# A helical minibinder against Dichelobacter nodosus ribonuclease HII

Target, ribonuclease HII: MIAGVDEAGRGAWIGNVVAAAVILPNDYDLPDLTDSKKLSAAKRERLCAAIYEQAIAVACAWCSPEEIDQLNIHYATLCAMKKAVITLKVAPTEVLIDGKFAPELPFPTRTIIGGDALEPAISAASIVAKVTRDKQMIALDALYPDYGFAAHKGYGTQKHQQALRQFGVLPLHRRSYAPIAALLKNNKK

Starting binder, 63 residues: MKELAERLGMSENDVLALFINEYAEAFNRFYDKYRGKYSDREVVRMFFEKQGGEERLRELLKQ

Modelled complex:
């Protein structure tokens, strides 16, 4: 029972950092998993649905912007990853974490740099985390249509920067991130 | 809802954003069920009311 773990939204300026943990069966049928980064949003969502249908277990967890500001993004990401693994309804025998760092877990754990390209369970986790977080950004776009969240997903594009200058910092912006902090300092005068 | 947002010094959209973020997993399931049948704005509002609306929000703020 190998669980793969990955996160989404580490570099975004707004919203949660999301982690997912996925345990795949030996006989899964997920052909799009190998080229998942090339998929359209619609195809990625269908792949995510197929992962939920075929996986032995799937769990998501996240840390809020407030938690990110309190912990920093490094530890908030590890916290989200730990919460995702602990939430799995099936205990893994080994956990494979995308990247260089892993949270403390009560299971044998390895880190795999570029693991989303190398390990199917990590690739599945990356899709689940991405799709989950993208839905959260679509919700923000519905509430704040002038910021471009549906397109840039909260990342620091020129559109996002322009909207911040014109309309300001929102409650779910990550205040500890340098571009957001700089805007808050300038507004103090 | 407007009254509560004013008490907090926030817009109604700010309150909705924080509420959805608090219940993000439940929101994602709700969004999947109703997307395409309603606008995204309508789905957000429907979710807020389904979770108990202003009463639920007041309960959270007491914590």
């Amino acid at each position: 029972m190998i669980a793969g773990v990955d996160e989404a939204g580490r570099g975004a300026w707004i919203g949660n950092v999301v982690a997912a943990a996925v345990i795949l069966p030996n006989d899964y049928d997920l052909p799009d998993l190998t080229d998942s980064k090339k998929l359209s949003a619609a195809k990625r969502e269908r792949l995510c649905a197929a992962i939920y249908e075929q996986a032995i277990a799937v769990a998501c967890a996240w840390c809020s912007p407030e938690e990110i500001d309190q912990l920093n993004i490094h530890y908030a990401t590890l916290c989200a990853m730990k919460k995702a693994v602990i939430t799995l309804k099936v205990a893994p025998t080994e956990v494979l974490i995308d990247g260089k760092f892993a949270p403390e877990l009560p299971f044998p754990t390895r880190t795999i740099i570029g693991g989303d390209a190398l390990e199917p369970a990590i690739s599945a986790a990356s899709i689940v985390a991405k799709v989950t977080r993208d839905k959260q950004m679509i919700a923000l776009d519905a509430l704040y249509p002038d910021y471009g969240f549906a397109a840039h997903k909260g990342y620091g594009t020129q559109k996002h920067q322009q909207a911040l200058r014109q309309f300001g910092v929102l409650p779910l912006h990550r205040r500890s991130y340098a571009p957001i902090a700089a805007l808050l300092k300038n507004n103090k005068k | 809802m407007k009254e509560l947002a004013e008490r907090l010094g926030m817009s109604e959209n700010d309150v909705l954003a924080l509420f959805i973020n608090e219940y993000a997993e439940a929101f994602n399931r709700f969004y999947d069920k109703y997307r395409g049948k309603y606008s995204d704005r309508e789905v957000v509002r429907m979710f807020f009311e389904k979770q108990g609306g202003e009463e639920r929000l007041r309960e959270l703020l007491k914590q």

The site ran from a target strand carrying C60 and W62, along a helix presenting T132, K135, Q136, I138, A139 and L143, to loop residues Y144, P171 and L172. Target N16 and E45 also contributed. The binder met this surface mainly with helices 2 and 3. All structures and outcomes here came from prediction, and none was measured in a lab. Mutations always refer to the binder, and each variant was built on the running best and compared with it.

## Charged positions near target W62 and E45

E25R reversed the charge of a helix 3 glutamate that lay against target W62. Swapping it in left the binder a weaker predicted partner for the target. The arginine still touched W62 and added a hydrogen bond to the target's C60 backbone, so the contacts did not explain the loss.

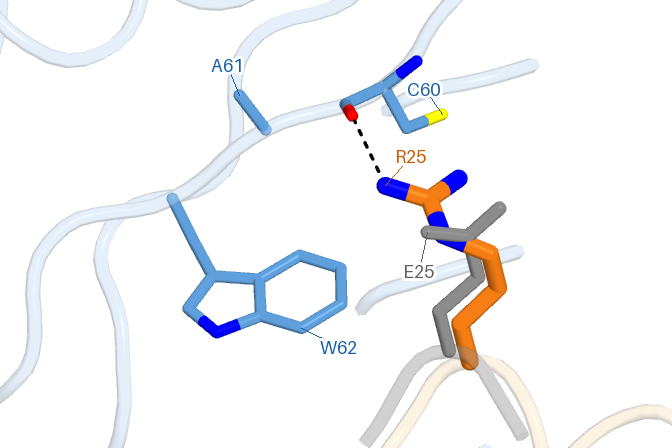
E25R beside target C60 and W62, with the old side chain gray, the new one orange and target residues blue. Dashes in these pictures mark polar contacts in a single prediction; the discussion ignores those that don't recur across predictions.

R35K/R41D changed a loop arginine that formed a salt bridge with target E45 near target K135, and a helix 4 arginine that grazed target A142 and L143. This variant was predicted to engage the target less strongly than the running best. K35 kept the bridge and avoided K135, while D41 grazed only A142. Binder M10 gained contact with target P171, but binder N13 stopped packing against target Y144. Neither mutation could be blamed individually.

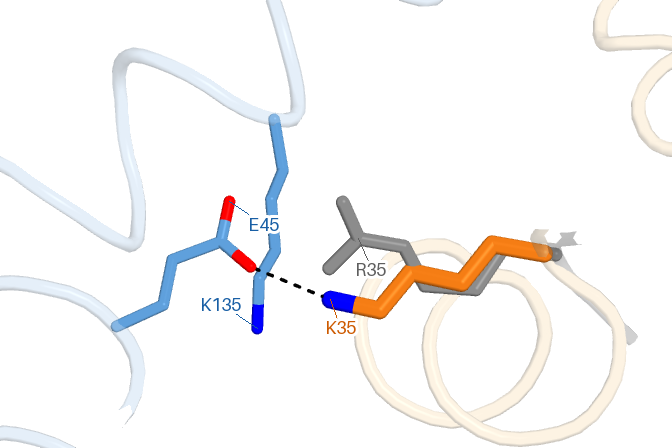
R35K with target E45 and K135.

## Around target K135, L143 and Y144

A17V enlarged a helix 2 alanine that rested on target Y144. With this mutation, predicted binding went down sharply. The complex could no longer be modelled with confidence, probably because the helix sat too close to Y144 to accommodate two extra methyl groups.

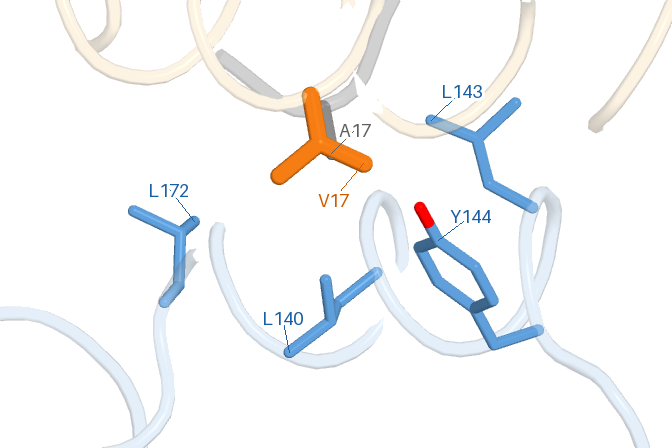
A17V among target L140, L143, Y144 and L172.

D32E lengthened a helix 3 aspartate that packed against target K135 and formed a salt bridge with it. Upon this change, the complex was predicted to form less readily. The bridge survived, but E32 came near the negatively charged target E45, and binder Y31 lost its packing on K135. The longer side chain may have disturbed the arrangement around that lysine.

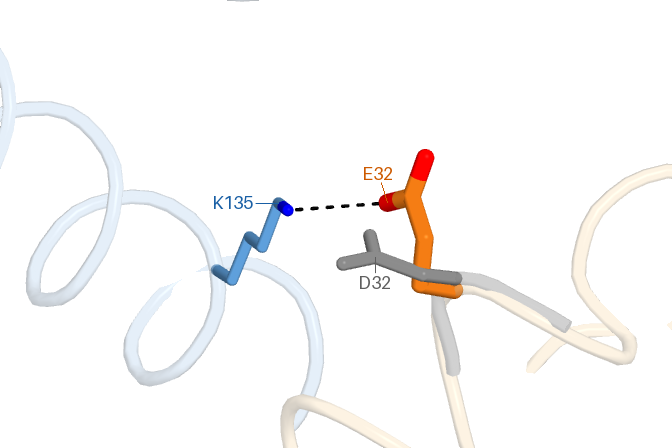
D32E next to target K135.

L16A trimmed a helix 2 leucine that leaned on target L143. The swap left a much weaker binder in the prediction. Alanine still reached L143, but presumably buried far less hydrophobic surface. Farther away, binder D32 lost its packing against target K135.

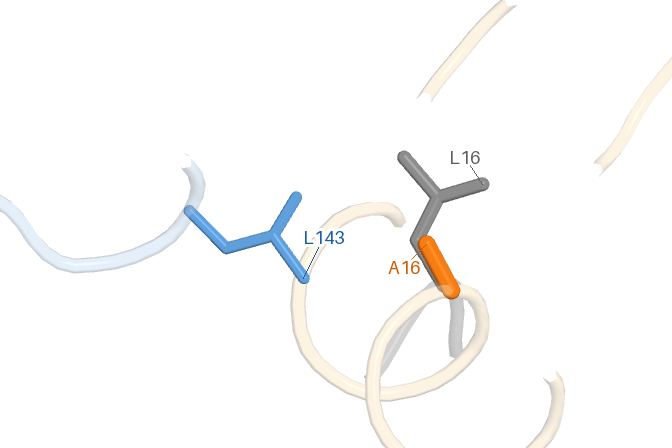
L16A next to target L143.

D14I replaced an aspartate that hydrogen-bonded to target Y144 through both backbone and side chain, and also touched target P171. The variant was expected to engage the target far less strongly than the running best. No reliable binding pose emerged. Isoleucine has no side-chain hydrogen bond acceptor, which likely cost the binder a polar anchor.

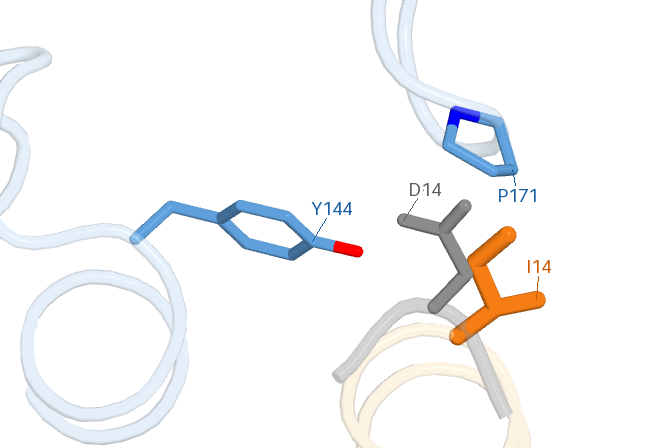
D14I with target Y144 and P171.

A17F put an aromatic ring where the alanine met target Y144. Computed binding dropped steeply, again without a trustworthy pose. As with valine, the likeliest problem was lack of room, however well a hydrophobic group might otherwise suit this patch.

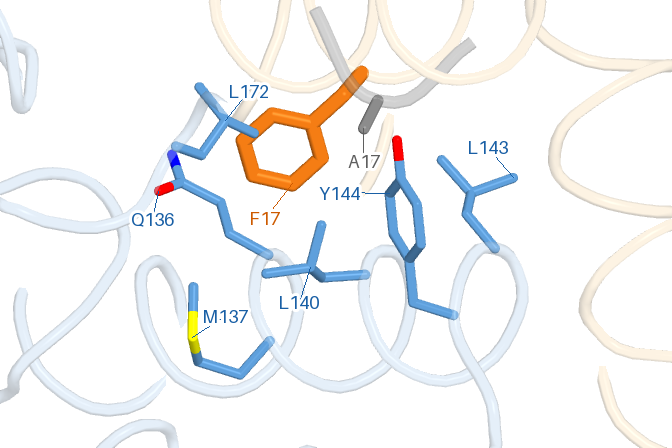
A17F surrounded by target residues including L140, L143, Y144 and L172.

## Helix 2 and the positions flanking it

I20V removed one carbon from an isoleucine that only brushed target A139 and L143. Upon this mutation, the modelled complex formed more readily, and the variant became the running best. Valine brushed A139 alone. It may have let neighbouring side chains settle a little better, though such faint contacts offered no firm explanation.

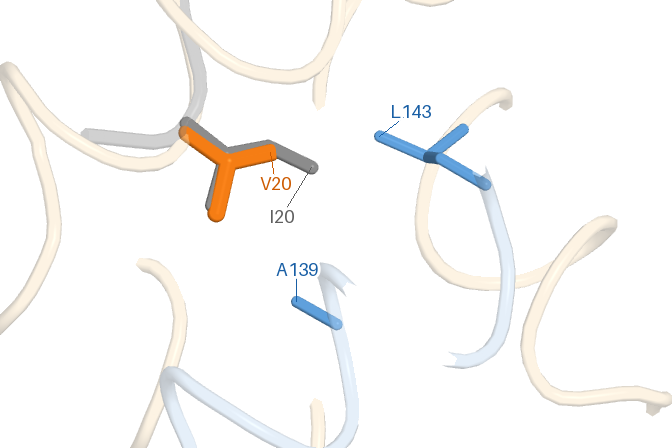
I20V near target A139 and L143.

E22K reversed a helix 2 charge that had no persistent contact with the target. Swapping it in gave a stronger predicted binder, so K22 was carried forward with V20. The lysine made no lasting target contact either. Any benefit was presumably indirect, perhaps through longer-range electrostatics or the binder's own fold.

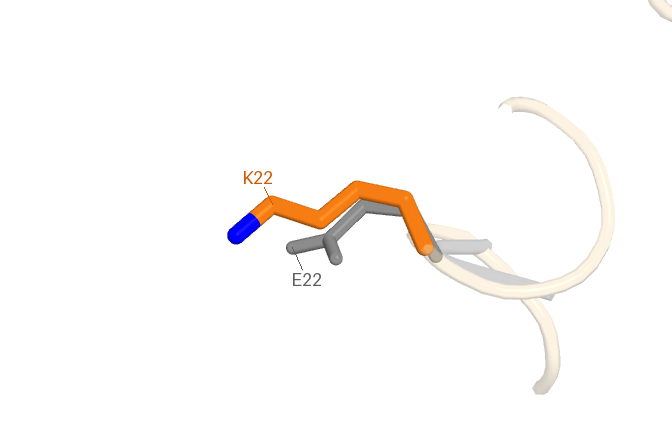
E22K, with no target residue close enough to be drawn.

V20L enlarged the valine that brushed target A139. This variant engaged the target far less strongly than the running best, according to the prediction. Leucine lightly touched both A139 and L143, while binder V44 lost its packing against A139. Since leucine is the same size as the original isoleucine, shape was the likelier problem: it branches one carbon farther from the backbone.

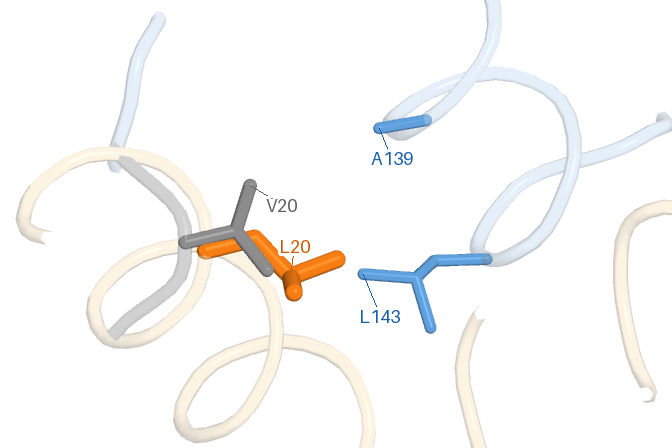
V20L near target A139 and L143.

N21D/R41E made two positions acidic. N21 had hydrogen-bonded to target N16 and packed against target L172, while R41 had grazed target A142 and L143. Predicted binding fell a long way. D21 kept both contacts, E41 grazed only A142, and binder N13 lost its packing against target Y144, as it had with R35K/R41D. Negative charge at 41 was a shared suspect, but partly burying a charge at 21 could also have hurt.

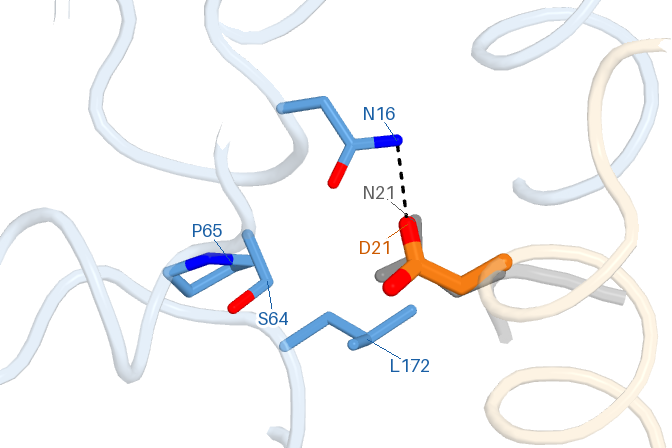
N21D with target N16, S64, P65 and L172.

L16Y/R35D changed the leucine on target L143 and the arginine bridged to target E45. With both in place, the complex was expected to form far less readily. Y16 still packed against L143, but D35 had no stable target contact. Binder V20 gained packing on target A139, while binder L18 and Y31 lost theirs on target P171 and K135, respectively. The missing salt bridge, the bulkier ring or both could have been responsible.

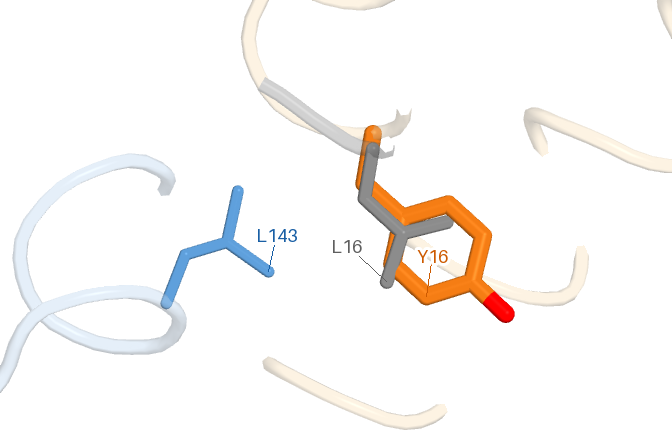
L16Y next to target L143.

## From the start of helix 3 to target L172

A24P replaced an alanine that sat against target W62 and Q136. The swap left an about equally good predicted binder and was not kept. Proline held both contacts, and was probably tolerated because it fits well in a helix's first turn. Binder N21 gained a backbone hydrogen bond to target N16 and binder V20 packed against target A139, but binder L18 left target P171 and binder D32 neared target E45.

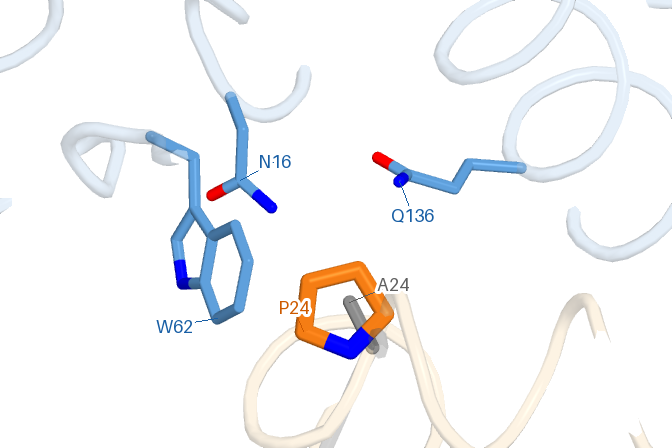
A24P with target N16, W62 and Q136.

A24P/Q51N paired that same replacement, at target W62 and Q136, with a shortening of a helix 4 glutamine that had no steady hold on the target. This variant was predicted to engage more strongly than the running best, and both mutations were kept. P24 retained the alanine's contacts, the same L18 and D32 shifts appeared, and N51 stayed off the interface. Because A24P alone had been neutral, the gain pointed to Q51N or the combination, for reasons the contacts did not reveal.

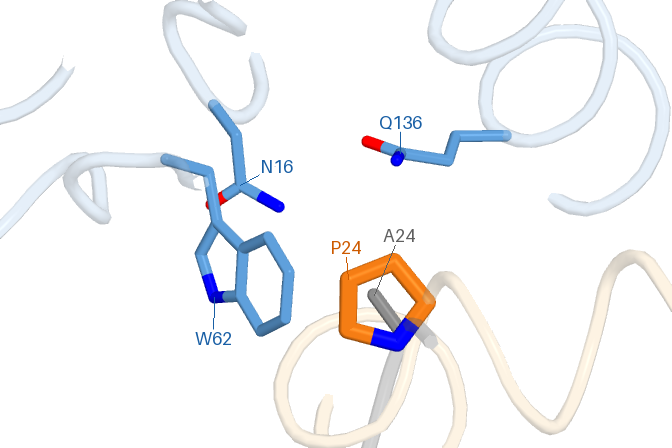
A24P, from the A24P/Q51N variant, with target N16, W62 and Q136.

A17R introduced a long, charged side chain at the alanine facing target Y144. Modelled binding went down sharply, and the binder could not be placed with confidence. Branched, aromatic and charged replacements had now all fared alike, suggesting that size was the main constraint.

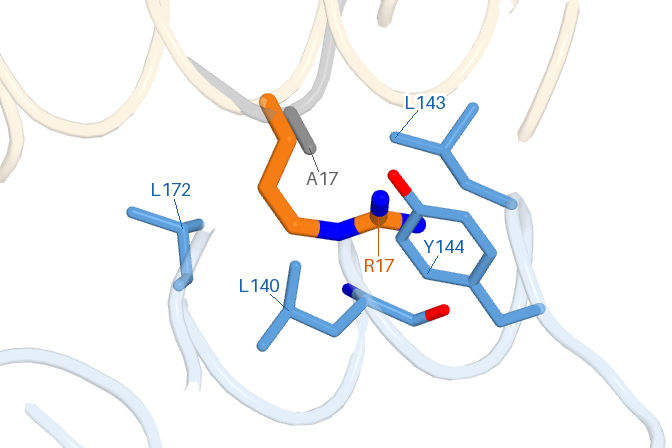
A17R laid onto the earlier design's pose, with target L140, L143, Y144 and L172.

V20I restored isoleucine in place of the valine brushing target A139. The complex was computed to form about as readily, and valine stayed. I20 brushed A139 and L143, binder L18 regained target P171, and binder V44 lost target A139. Valine's earlier advantage therefore seemed to depend on the surrounding sequence.

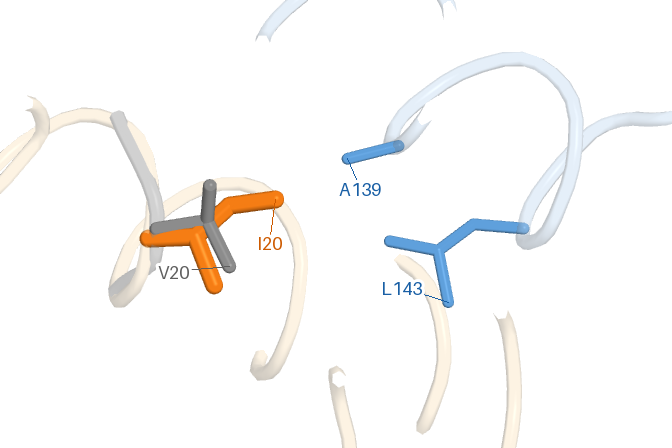
V20I near target A139 and L143.

L18R/D32Q changed a leucine packed against target L172 and the aspartate that bridged to target K135 near target E45. The pair left an equally good binder, or nearly so, in the prediction and was not adopted. R18 only skimmed target P171 and L172, and Q32 only skimmed E45 and K135. Binder D14 lost its backbone hydrogen bond to target Y144, and binder N28 its bond to the target T132 backbone. Binder V20 gained a backbone hydrogen bond to target Q136, and binder F27 packed against K135. These gains may have offset the losses.

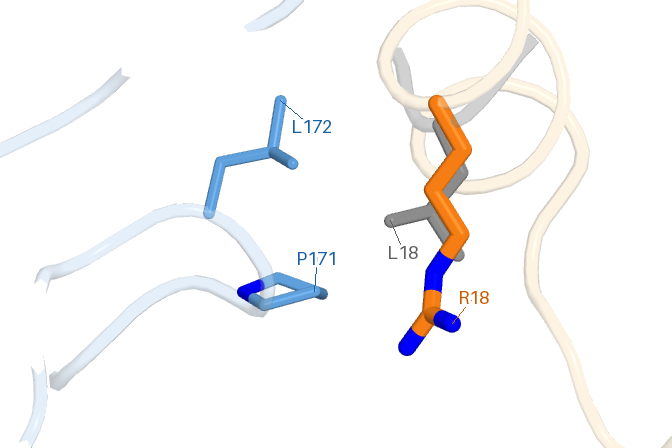
L18R with target P171 and L172.

## The whole interface

The best design overall carried I20V/E22K/A24P/Q51N. Its interface was modelled with confidence, and it was predicted to bind far better than the start.

Final binder: MKELAERLGMSENDVLALFVNKYPEAFNRFYDKYRGKYSDREVVRMFFEKNGGEERLRELLKQ

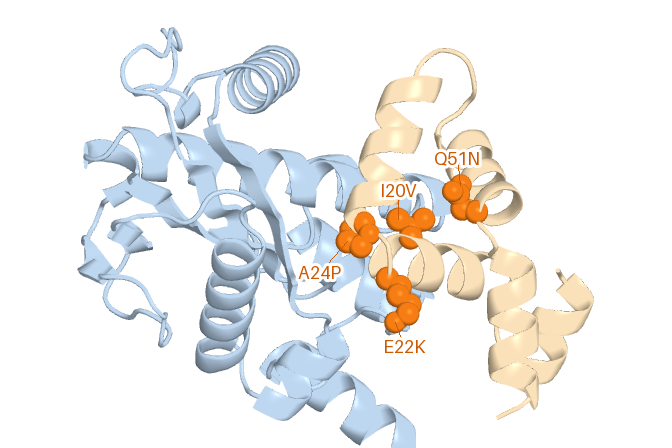
The whole final complex, with the target pale blue, the binder pale orange and side chains that differ from the start as orange spheres.

The predictions favored a close fit of helix 2 against target L143 and Y144: leucine at binder position 16, alanine at 17 and a hydrogen-bonding aspartate at 14. Position 20 suited the beta-branched valine or isoleucine, and 24 accepted alanine or proline. Binder N13, N21 and N28 supplied further hydrogen bonds, while F27, Y31 and V44 covered the hydrophobic stretch of target I138, A139 and L143, though none of these was mutated alone.

Toward the edge, the predictions preferred glutamate over arginine at 25 and aspartate over glutamate at 32, although the salt bridge at 32 and the leucine at 18 could be given up together. R35 remained paired with target E45, and K22 and N51 were carried along away from the interface. The mutations to avoid, by these predictions, were bulkier residues at 17, alanine at 16, isoleucine at 14 and leucine at 20. Acidic residues at 21, 35 or 41 and tyrosine at 16 also looked risky, but were only seen in double mutants.